# Tuning a minibinder against adenosylcobinamide kinase

Target, adenosylcobinamide kinase: MQLFIGGACAGKRDAVIARFPAAQWWRLDAAQPFSDSQQALVANTPLIITGVLEWLGVALERDDNDALRQQWQRDMAALCQRADELNAALIMIASEVGRGIVPMEPGQRRLRDLNGWFTQDATAQAEQVWYVRHGLVMAVK

Starting binder, 79 residues: MDFFELEELLNEAGKILIEKYGFSEEEVSYILEDFRFFASVGKVKENSEPYKKFLKESDKFFKVLEKDGFDVSKLKEAR

The predicted pose of the binder on its target:
Amino acid sequence: MQLFIGGACAGKRDAVIARFPAAQWWRLDAAQPFSDSQQALVANTPLIITGVLEWLGVALERDDNDALRQQWQRDMAALCQRADELNAALIMIASEVGRGIVPMEPGQRRLRDLNGWFTQDATAQAEQVWYVRHGLVMAVK
Amino acid sequence: MDFFELEELLNEAGKILIEKYGFSEEEVSYILEDFRFFASVGKVKENSEPYKKFLKESDKFFKVLEKDGFDVSKLKEAR
């Protein structure tokens, strides 16, 4: 799996489009489990996963933090294994929350923590990690 | 420390740098973005050139914050 991380205006989509012009795109459905992403896999076809932050924003209403984290760790590992079996490159786009000094609302604590942990767990699963900032794409892993 | 607590510390540090020491919002925005990113990617970052550059740039900001009396120890741990 390749992981592209950066802020909302960092140029992540453009960087991924330039690298994978023939890829299929799958936006996570916030009403569904992460594992539904497997349905988007096509043999020998790159798959780009988006909508992580929005998915987390709804998913946090259904389970506690530990339950969510354990489930997405299993689902990410299973998605990567299935992509390898199909010879499909798997790409994920993750976002950081905000830029600069970010307004701190208590109701946003869970989302910020979950997004940080999701990114950390995705980084552990990924073979390559790209930091995208101001149109620059930098290798970290 | 959780990512929400890290964000609170970054906001406090950023305000001090802008309001008291005259750093531009743009300069502070870049270092805070780097902090958020590198705090989330774990130990795999340690041999990367972007991380080495981040350590060097963040140390410049820490020297200013330390002179102000701001405790930078938790931010240093989060890098």
């Amino acid at each position: 799996m390749q992981l592209f991380i950066g802020g909302a205006c960092a140029g992540k989509r453009d960087a991924v489009i330039a690298r994978f012009p023939a890829a299929q795109w799958w936006r996570l459905d916030a009403a569904q489990p992460f594992s539904d992403s497997q349905q988007a896999l096509v043999a020998n076809t790159p798959l780009i996963i988006t909508g992580v932050l929005e998915w987390l924003g709804v998913a946090l209403e259904r389970d506690d933090n530990d339950a969510l984290r354990q489930q997405w760790q299993r689902d990410m590992a299973a998605l990567c294994q299935r992509a390898d079996e199909l010879n499909a490159a798997l790409i994920m786009i993750a976002s950081e929350v905000g830029r600069g000094i970010v307004p701190m609302e208590p109701g946003q604590r869970r989302l910020r923590d979950l997004n940080g942990w999701f990114t950390q767990d995705a980084t552990a699963q990924a073979e390559q990690v790209w930091y995208v900032r101001h149109g620059l794409v930098m290798a970290v892993k | 420390m959780d990512f929400f607590e890290l964000e609170e510390l970054l906001n406090e540090a950023g305000k001090i740098l802008i309001e008291k020491y005259g750093f531009s919002e743009e300069e502070v925005s870049y270092i805070l973005e780097d902090f958020r990113f590198f705090a989330s990617v774990g130990k795999v970052k340690e041999n990367s050139e972007p991380y080495k550059k981040f350590l060097k740039e963040s140390d410049k900001f820490f020297k200013v914050l330390e002179k102000d009396g701001f405790d930078v120890s938790k931010l240093k741990e989060a890098r």

The target site comprised a helix bearing R109, R112 and D113, a glycine-rich loop from V97 to E105, and strands carrying I5, Y131, R133 and V140. All structures and binding outcomes here were computed, with no measurements behind them.

## The binder's N-terminus and second helix

The first mutant was D2N+F4Y+E26D. Binder D2 had paired with target R109 while sitting near the like-charged D113, F4 had rested on target M104, R109 and R112, and E26 had no lasting contact. The predicted effect on binding was an improvement, making this the incumbent, or best design so far. Y4 kept the ring's contacts, while N2 shed both the salt bridge and the repulsion. That trade may have helped, but no mutation was tested alone.

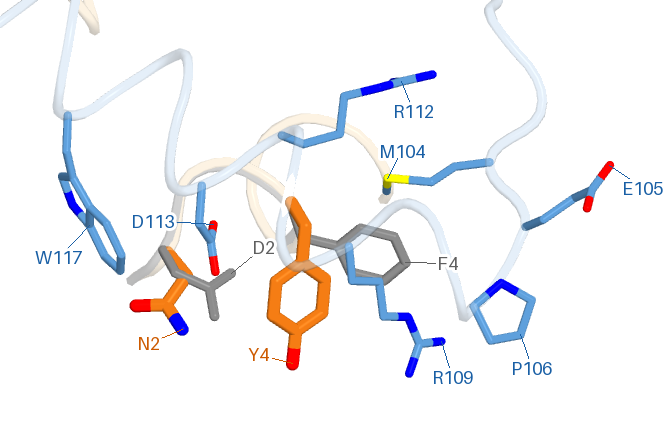
F4Y and D2N near target M104, R109 and D113, with old side chains gray, new ones orange and target residues blue. These views use one predicted model apiece and draw its polar contacts as dashes; a bond that most other predictions lack is treated as absent in the text.

Y30Q+R36W replaced a tyrosine lying against target R133 and H134 and an arginine hydrogen-bonded to the backbone of target G100. This mutant was expected to bind far less avidly than the incumbent. It could not be placed reliably; perhaps rigid tryptophan could not mimic arginine's reach into the loop.

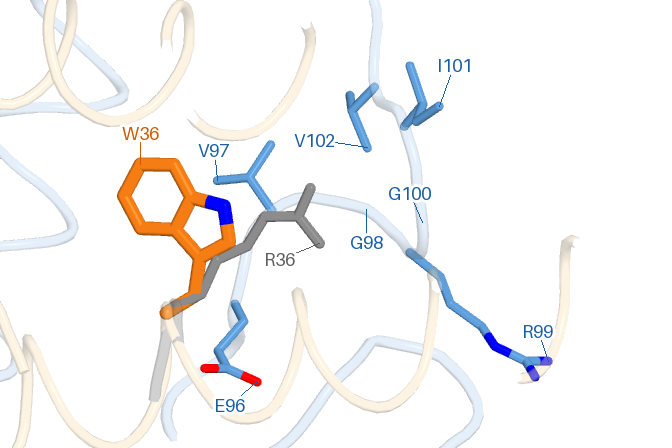
R36W overlaid on the earlier pose, beside target G98, R99 and G100.

In F3Y+D34L, the old phenylalanine had touched target D113, G116 and W117, and the aspartate had bonded to target Y131 and R133. Computed against the incumbent, the outcome was negative. Y3 added a hydrogen bond to target Q120, but L34 merely leaned on Y131. Losing the aspartate's hydrogen bonds and salt bridge probably outweighed the gain.

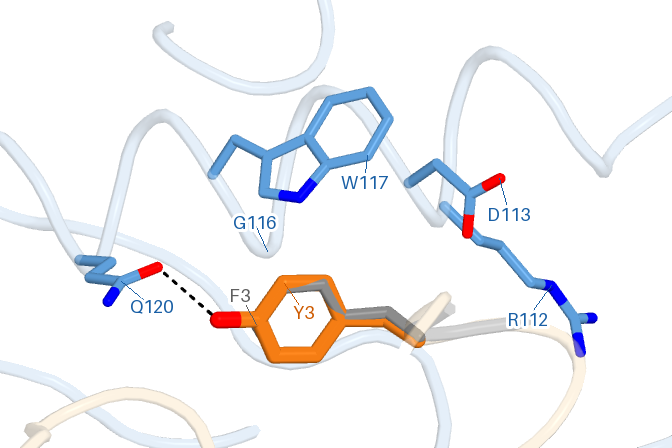
F3Y beside target D113, G116, W117 and Q120.

Next came N11I+S29I+V44K. Binder N11 had hydrogen-bonded to the backbone of target V102, S29 had grazed target R99 and G100, and V44 had met target T123 and K141. The binder was predicted to bind far worse, with no dependable placement. Isoleucine's inability to form a side-chain hydrogen bond at position 11 was one possible cause.

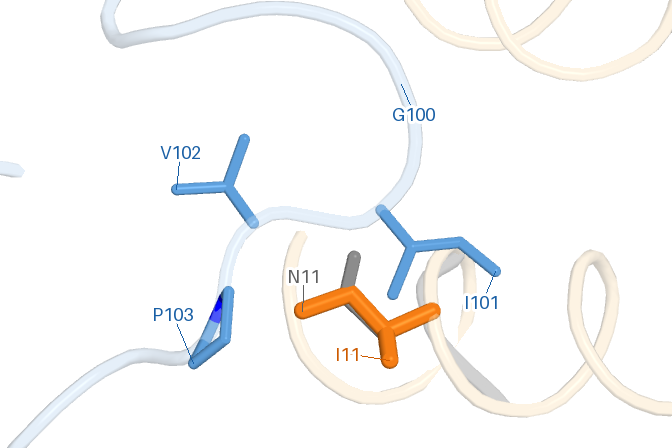
N11I overlaid on the earlier pose, near target I101 and V102.

F3K+E7I+R36L changed the ring against target W117, the glutamate paired with target R112, and the arginine bonded to target G100. The modelled effect was a large reduction in binding. No trustworthy complex emerged, and any of those three losses could have contributed.

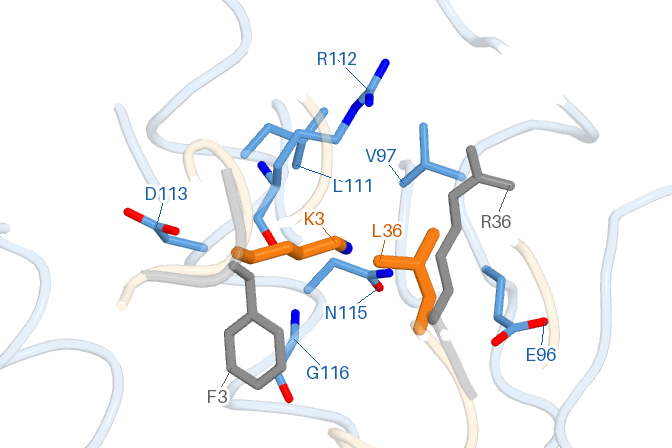
F3K and R36L overlaid on the earlier pose, near target V97, R112 and D113.

## The target's first strand and glycine-rich loop

In I31F+F37P, binder I31 had lacked a steady contact, while F37 had lain against target I5, Y131 and V140. This mutant was expected to bind far more avidly and became the incumbent. F31 also stayed off the target. P37 sat on target I5 and G6, binder E33 reached target G7, and R36 gained a hydrogen bond to the backbone of target G98. A smaller residue at 37 may have let the helix settle closer, though F31 could have helped indirectly.

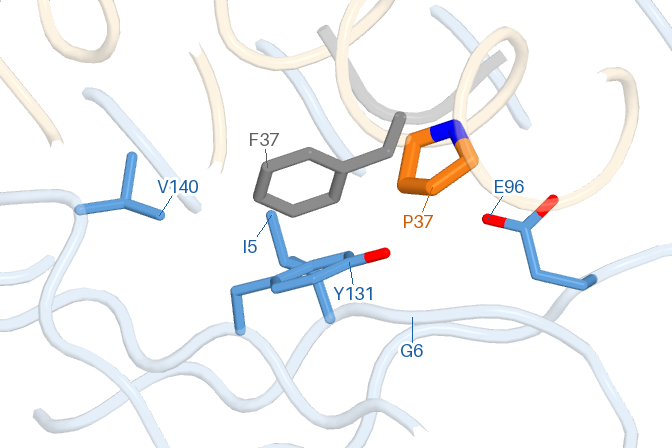
F37P among target I5, G6, Y131 and V140.

F3K+R36V replaced the ring on target G116 and W117 and the arginine now bonded to target G98 and G100. The computed outcome was strongly negative, with no reliable binding mode. Valine's side chain could not supply those bonds, and lysine was probably a poor substitute for a flat ring.

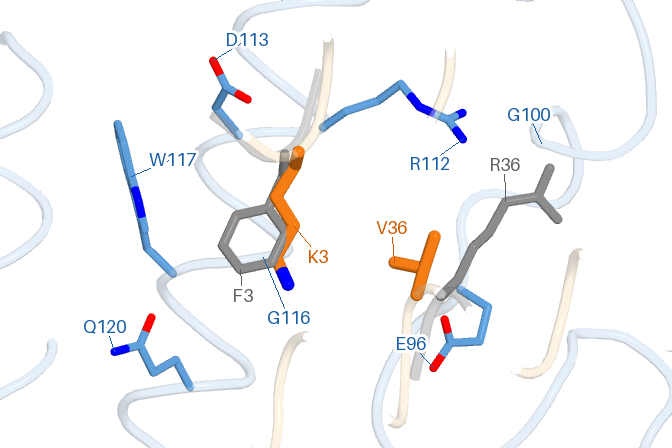
F3K and R36V with target G100, D113 and W117.

E8Y+R36L altered the same arginine and a glutamate that had touched target M104 and paired with R109. The prediction was for much worse binding, and the complex was left uncertain. Every mutant lacking R36 had fared badly, suggesting that its hydrogen bonds mattered, although it was never changed alone.

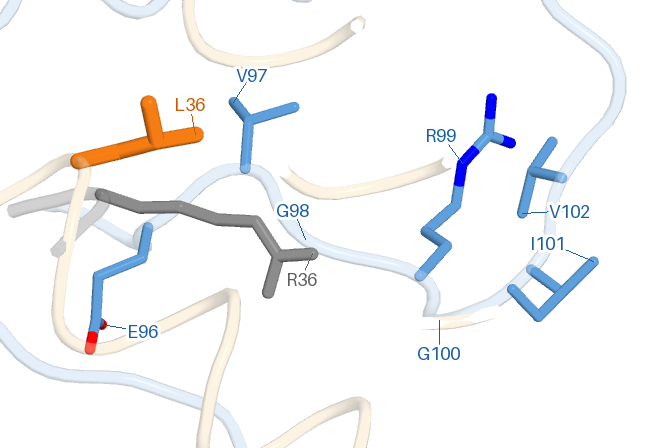
R36L beside target V97, G98 and G100.

## Around the loop and the target's C-terminal strands

Before N11W+I18L+P50F, binder N11 had contacted target I101 and V102, I18 had brushed I101, and P50 had rested on target Y131 and M138. The predicted effect was a steep reduction in binding. With no credible placement to inspect, crowding by either new ring remained a guess.

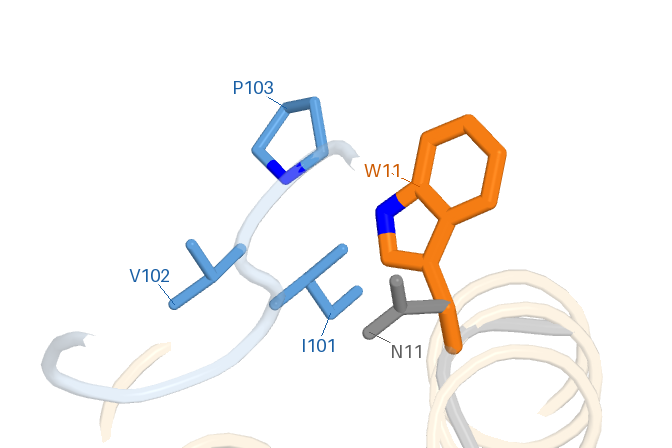
N11W overlaid on the earlier pose, near target I101, V102 and P103.

E8W+V41N+P50Y changed residues that had touched target M104 and R109, I5 and T123, and Y131 and M138, respectively. This binder was expected to bind much less avidly, and its position was unresolved. A lost salt bridge, lost hydrophobic contact or excess bulk could each have been responsible.

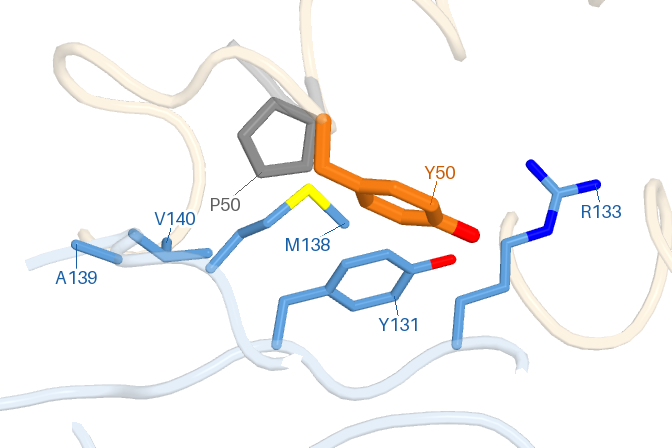
P50Y overlaid on the earlier pose, near target Y131 and M138.

In S29F+V41Q+S48K, the serines had met target R99 and V140, and the valine target I5 and T123. The comparison with the incumbent computed as sharply negative, without a convincing complex. All three side chains grew, so the close fit may have lacked room.

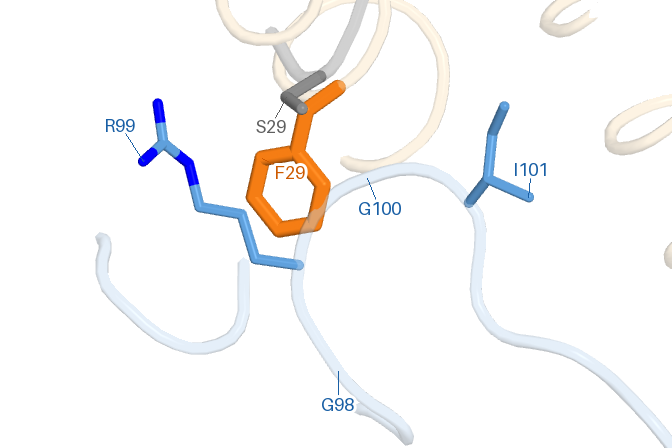
S29F overlaid on the earlier pose, beside target R99 and G100.

## The target's charged helix and the strands beside it

E7R+S40N replaced the glutamate paired with target R112 and a serine against target T119. Given these mutations, the binder was predicted to bind far worse. Its placement was uncertain, but putting arginine opposite arginine plausibly turned attraction into repulsion.

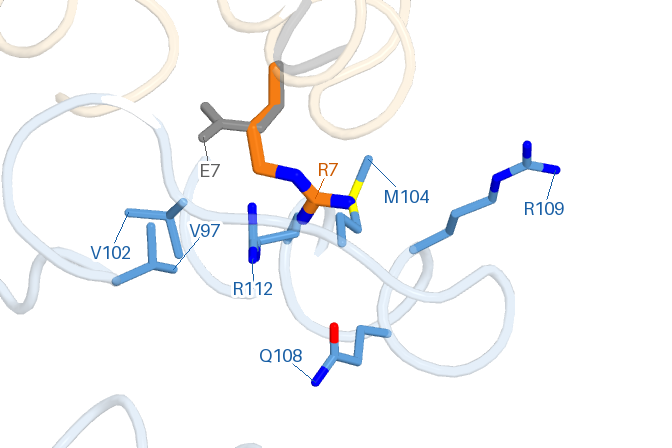
E7R overlaid on the earlier pose, near target M104, R109 and R112.

N2D+P37I changed an asparagine hydrogen-bonded to target D113 and the proline on target I5 and G6. The modelled effect was an improvement, and this became the incumbent. I37 kept proline's contacts, D2 regained its salt bridge to target R109 despite nearby D113, and binder Y4 reached target E105 and Q108. Isoleucine may have suited the helix better than proline. Since position 2 had now changed both ways in improved mutants, its preference was unclear.

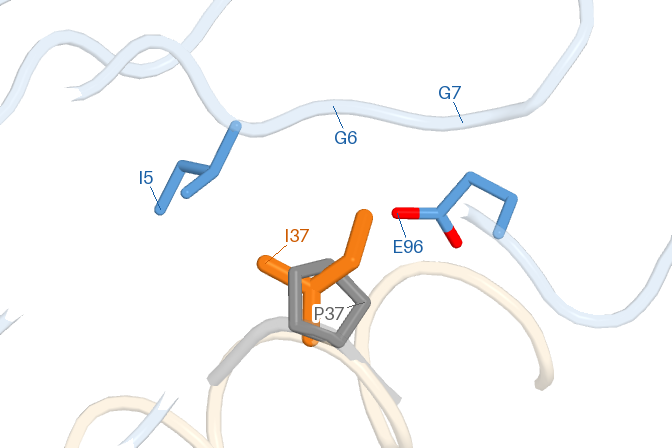
P37I beside target I5, G6 and G7.

Y4I+I37F replaced that isoleucine on target I5 and G6, plus a tyrosine spanning target M104, E105, Q108, R109 and R112. The mutant was expected to bind far less avidly. I4 touched only target R109 and D113, and binder D2 and E5 lost their salt bridges to R109. F37 returned to target Y131 and V140. Both the missing ring at 4 and the restored bulk at 37 may have hurt.

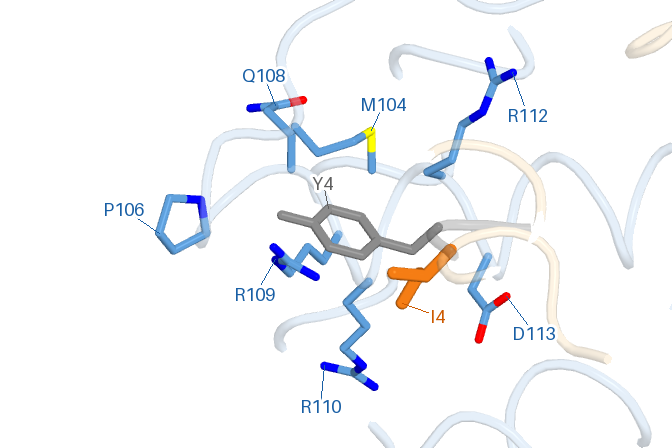
Y4I among target M104, Q108, R109 and R112.

D2R+E7Y replaced the acids paired with target R109 and R112. The computed outcome was about flat, so the incumbent stayed. R2 paired with target D113 and touched W117, while Y7 lay against target V97, M104 and R112. These contacts apparently offset the lost salt bridges.

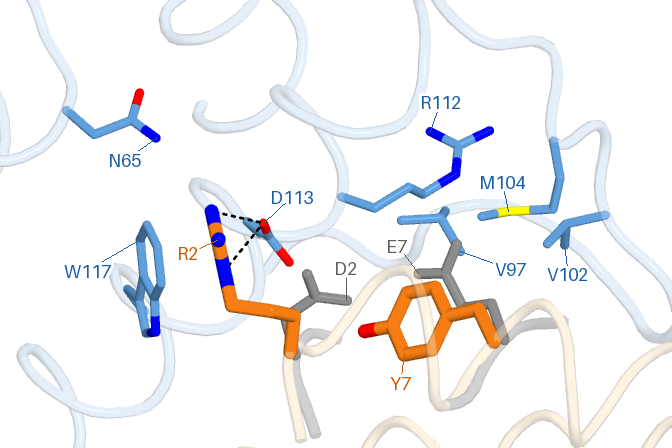
E7Y and D2R near target M104, R112, D113 and W117.

Y4I+N11K+S29I changed the tyrosine bonded to the backbone of target E105, the asparagine bonded to target V102, and the serine against target R99. Binding was predicted to be much worse. K11 kept the V102 bond but brought positive charge near target R112, and I29 shifted to target G100. I4 again lost most of the ring's contacts, making it a likely contributor.

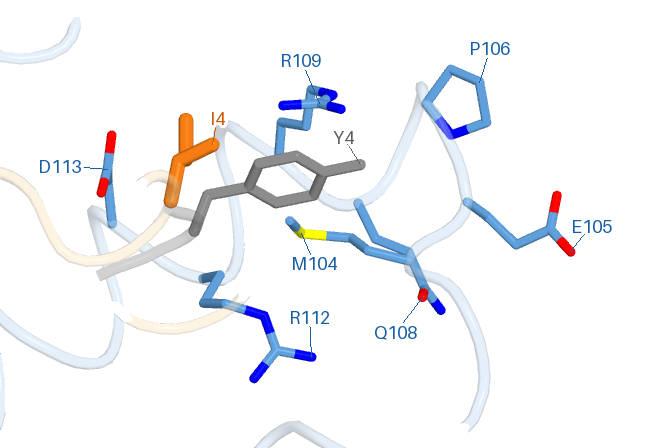
Y4I beside target M104, E105, R109 and D113.

In S29N+D34L+F38M, binder S29 had touched target R99, D34 had bonded to target Y131 and R133, and F38 had leaned on Y131. The predicted effect was a large reduction in binding. N29 moved to target G100 and M38 to target V140, while L34 only rested against Y131. As with the earlier D34L mutant, the missing polar bonds were a plausible cause.

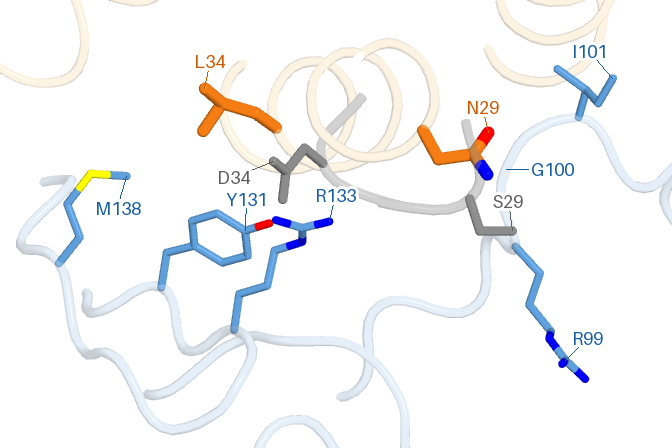
D34L and S29N near target R99, G100, Y131 and R133.

## The interface as a whole

The best design came from the N2D+P37I step and differed from the start by F4Y+E26D+I31F+F37I. It was predicted to bind far better than the starting binder, through a confidently modelled interface that included a salt bridge from binder D26 to target R99.

Final binder: MDFYELEELLNEAGKILIEKYGFSEDEVSYFLEDFRIFASVGKVKENSEPYKKFLKESDKFFKVLEKDGFDVSKLKEAR

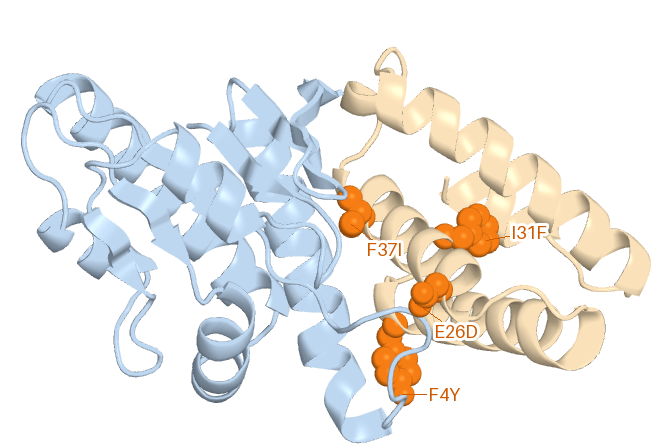
The final complex, with the target pale blue, the binder pale orange and side chains that differ from the start as orange spheres.

Because mutations always came in groups, each position's preference was an inference. Against the target's helix, the predictions favored aromatic rings at binder positions 3 and 4, with nearby acids facing target R109 and R112, although R2 together with Y7 was tolerated. Along the target's loop, they favored binder R36 and N11, whose side chains could hydrogen-bond to exposed backbone. On the strands, they favored binder D34 against target Y131 and R133, and a nonpolar residue smaller than phenylalanine at 37, such as isoleucine, against target I5 and G6.

The predictions disfavored mutants that removed R36 or D34, stripped the ring from position 3 or 4, put positive charge at 7 or 11 near target R112, made position 41 polar, or enlarged the side chain at 29 or 50.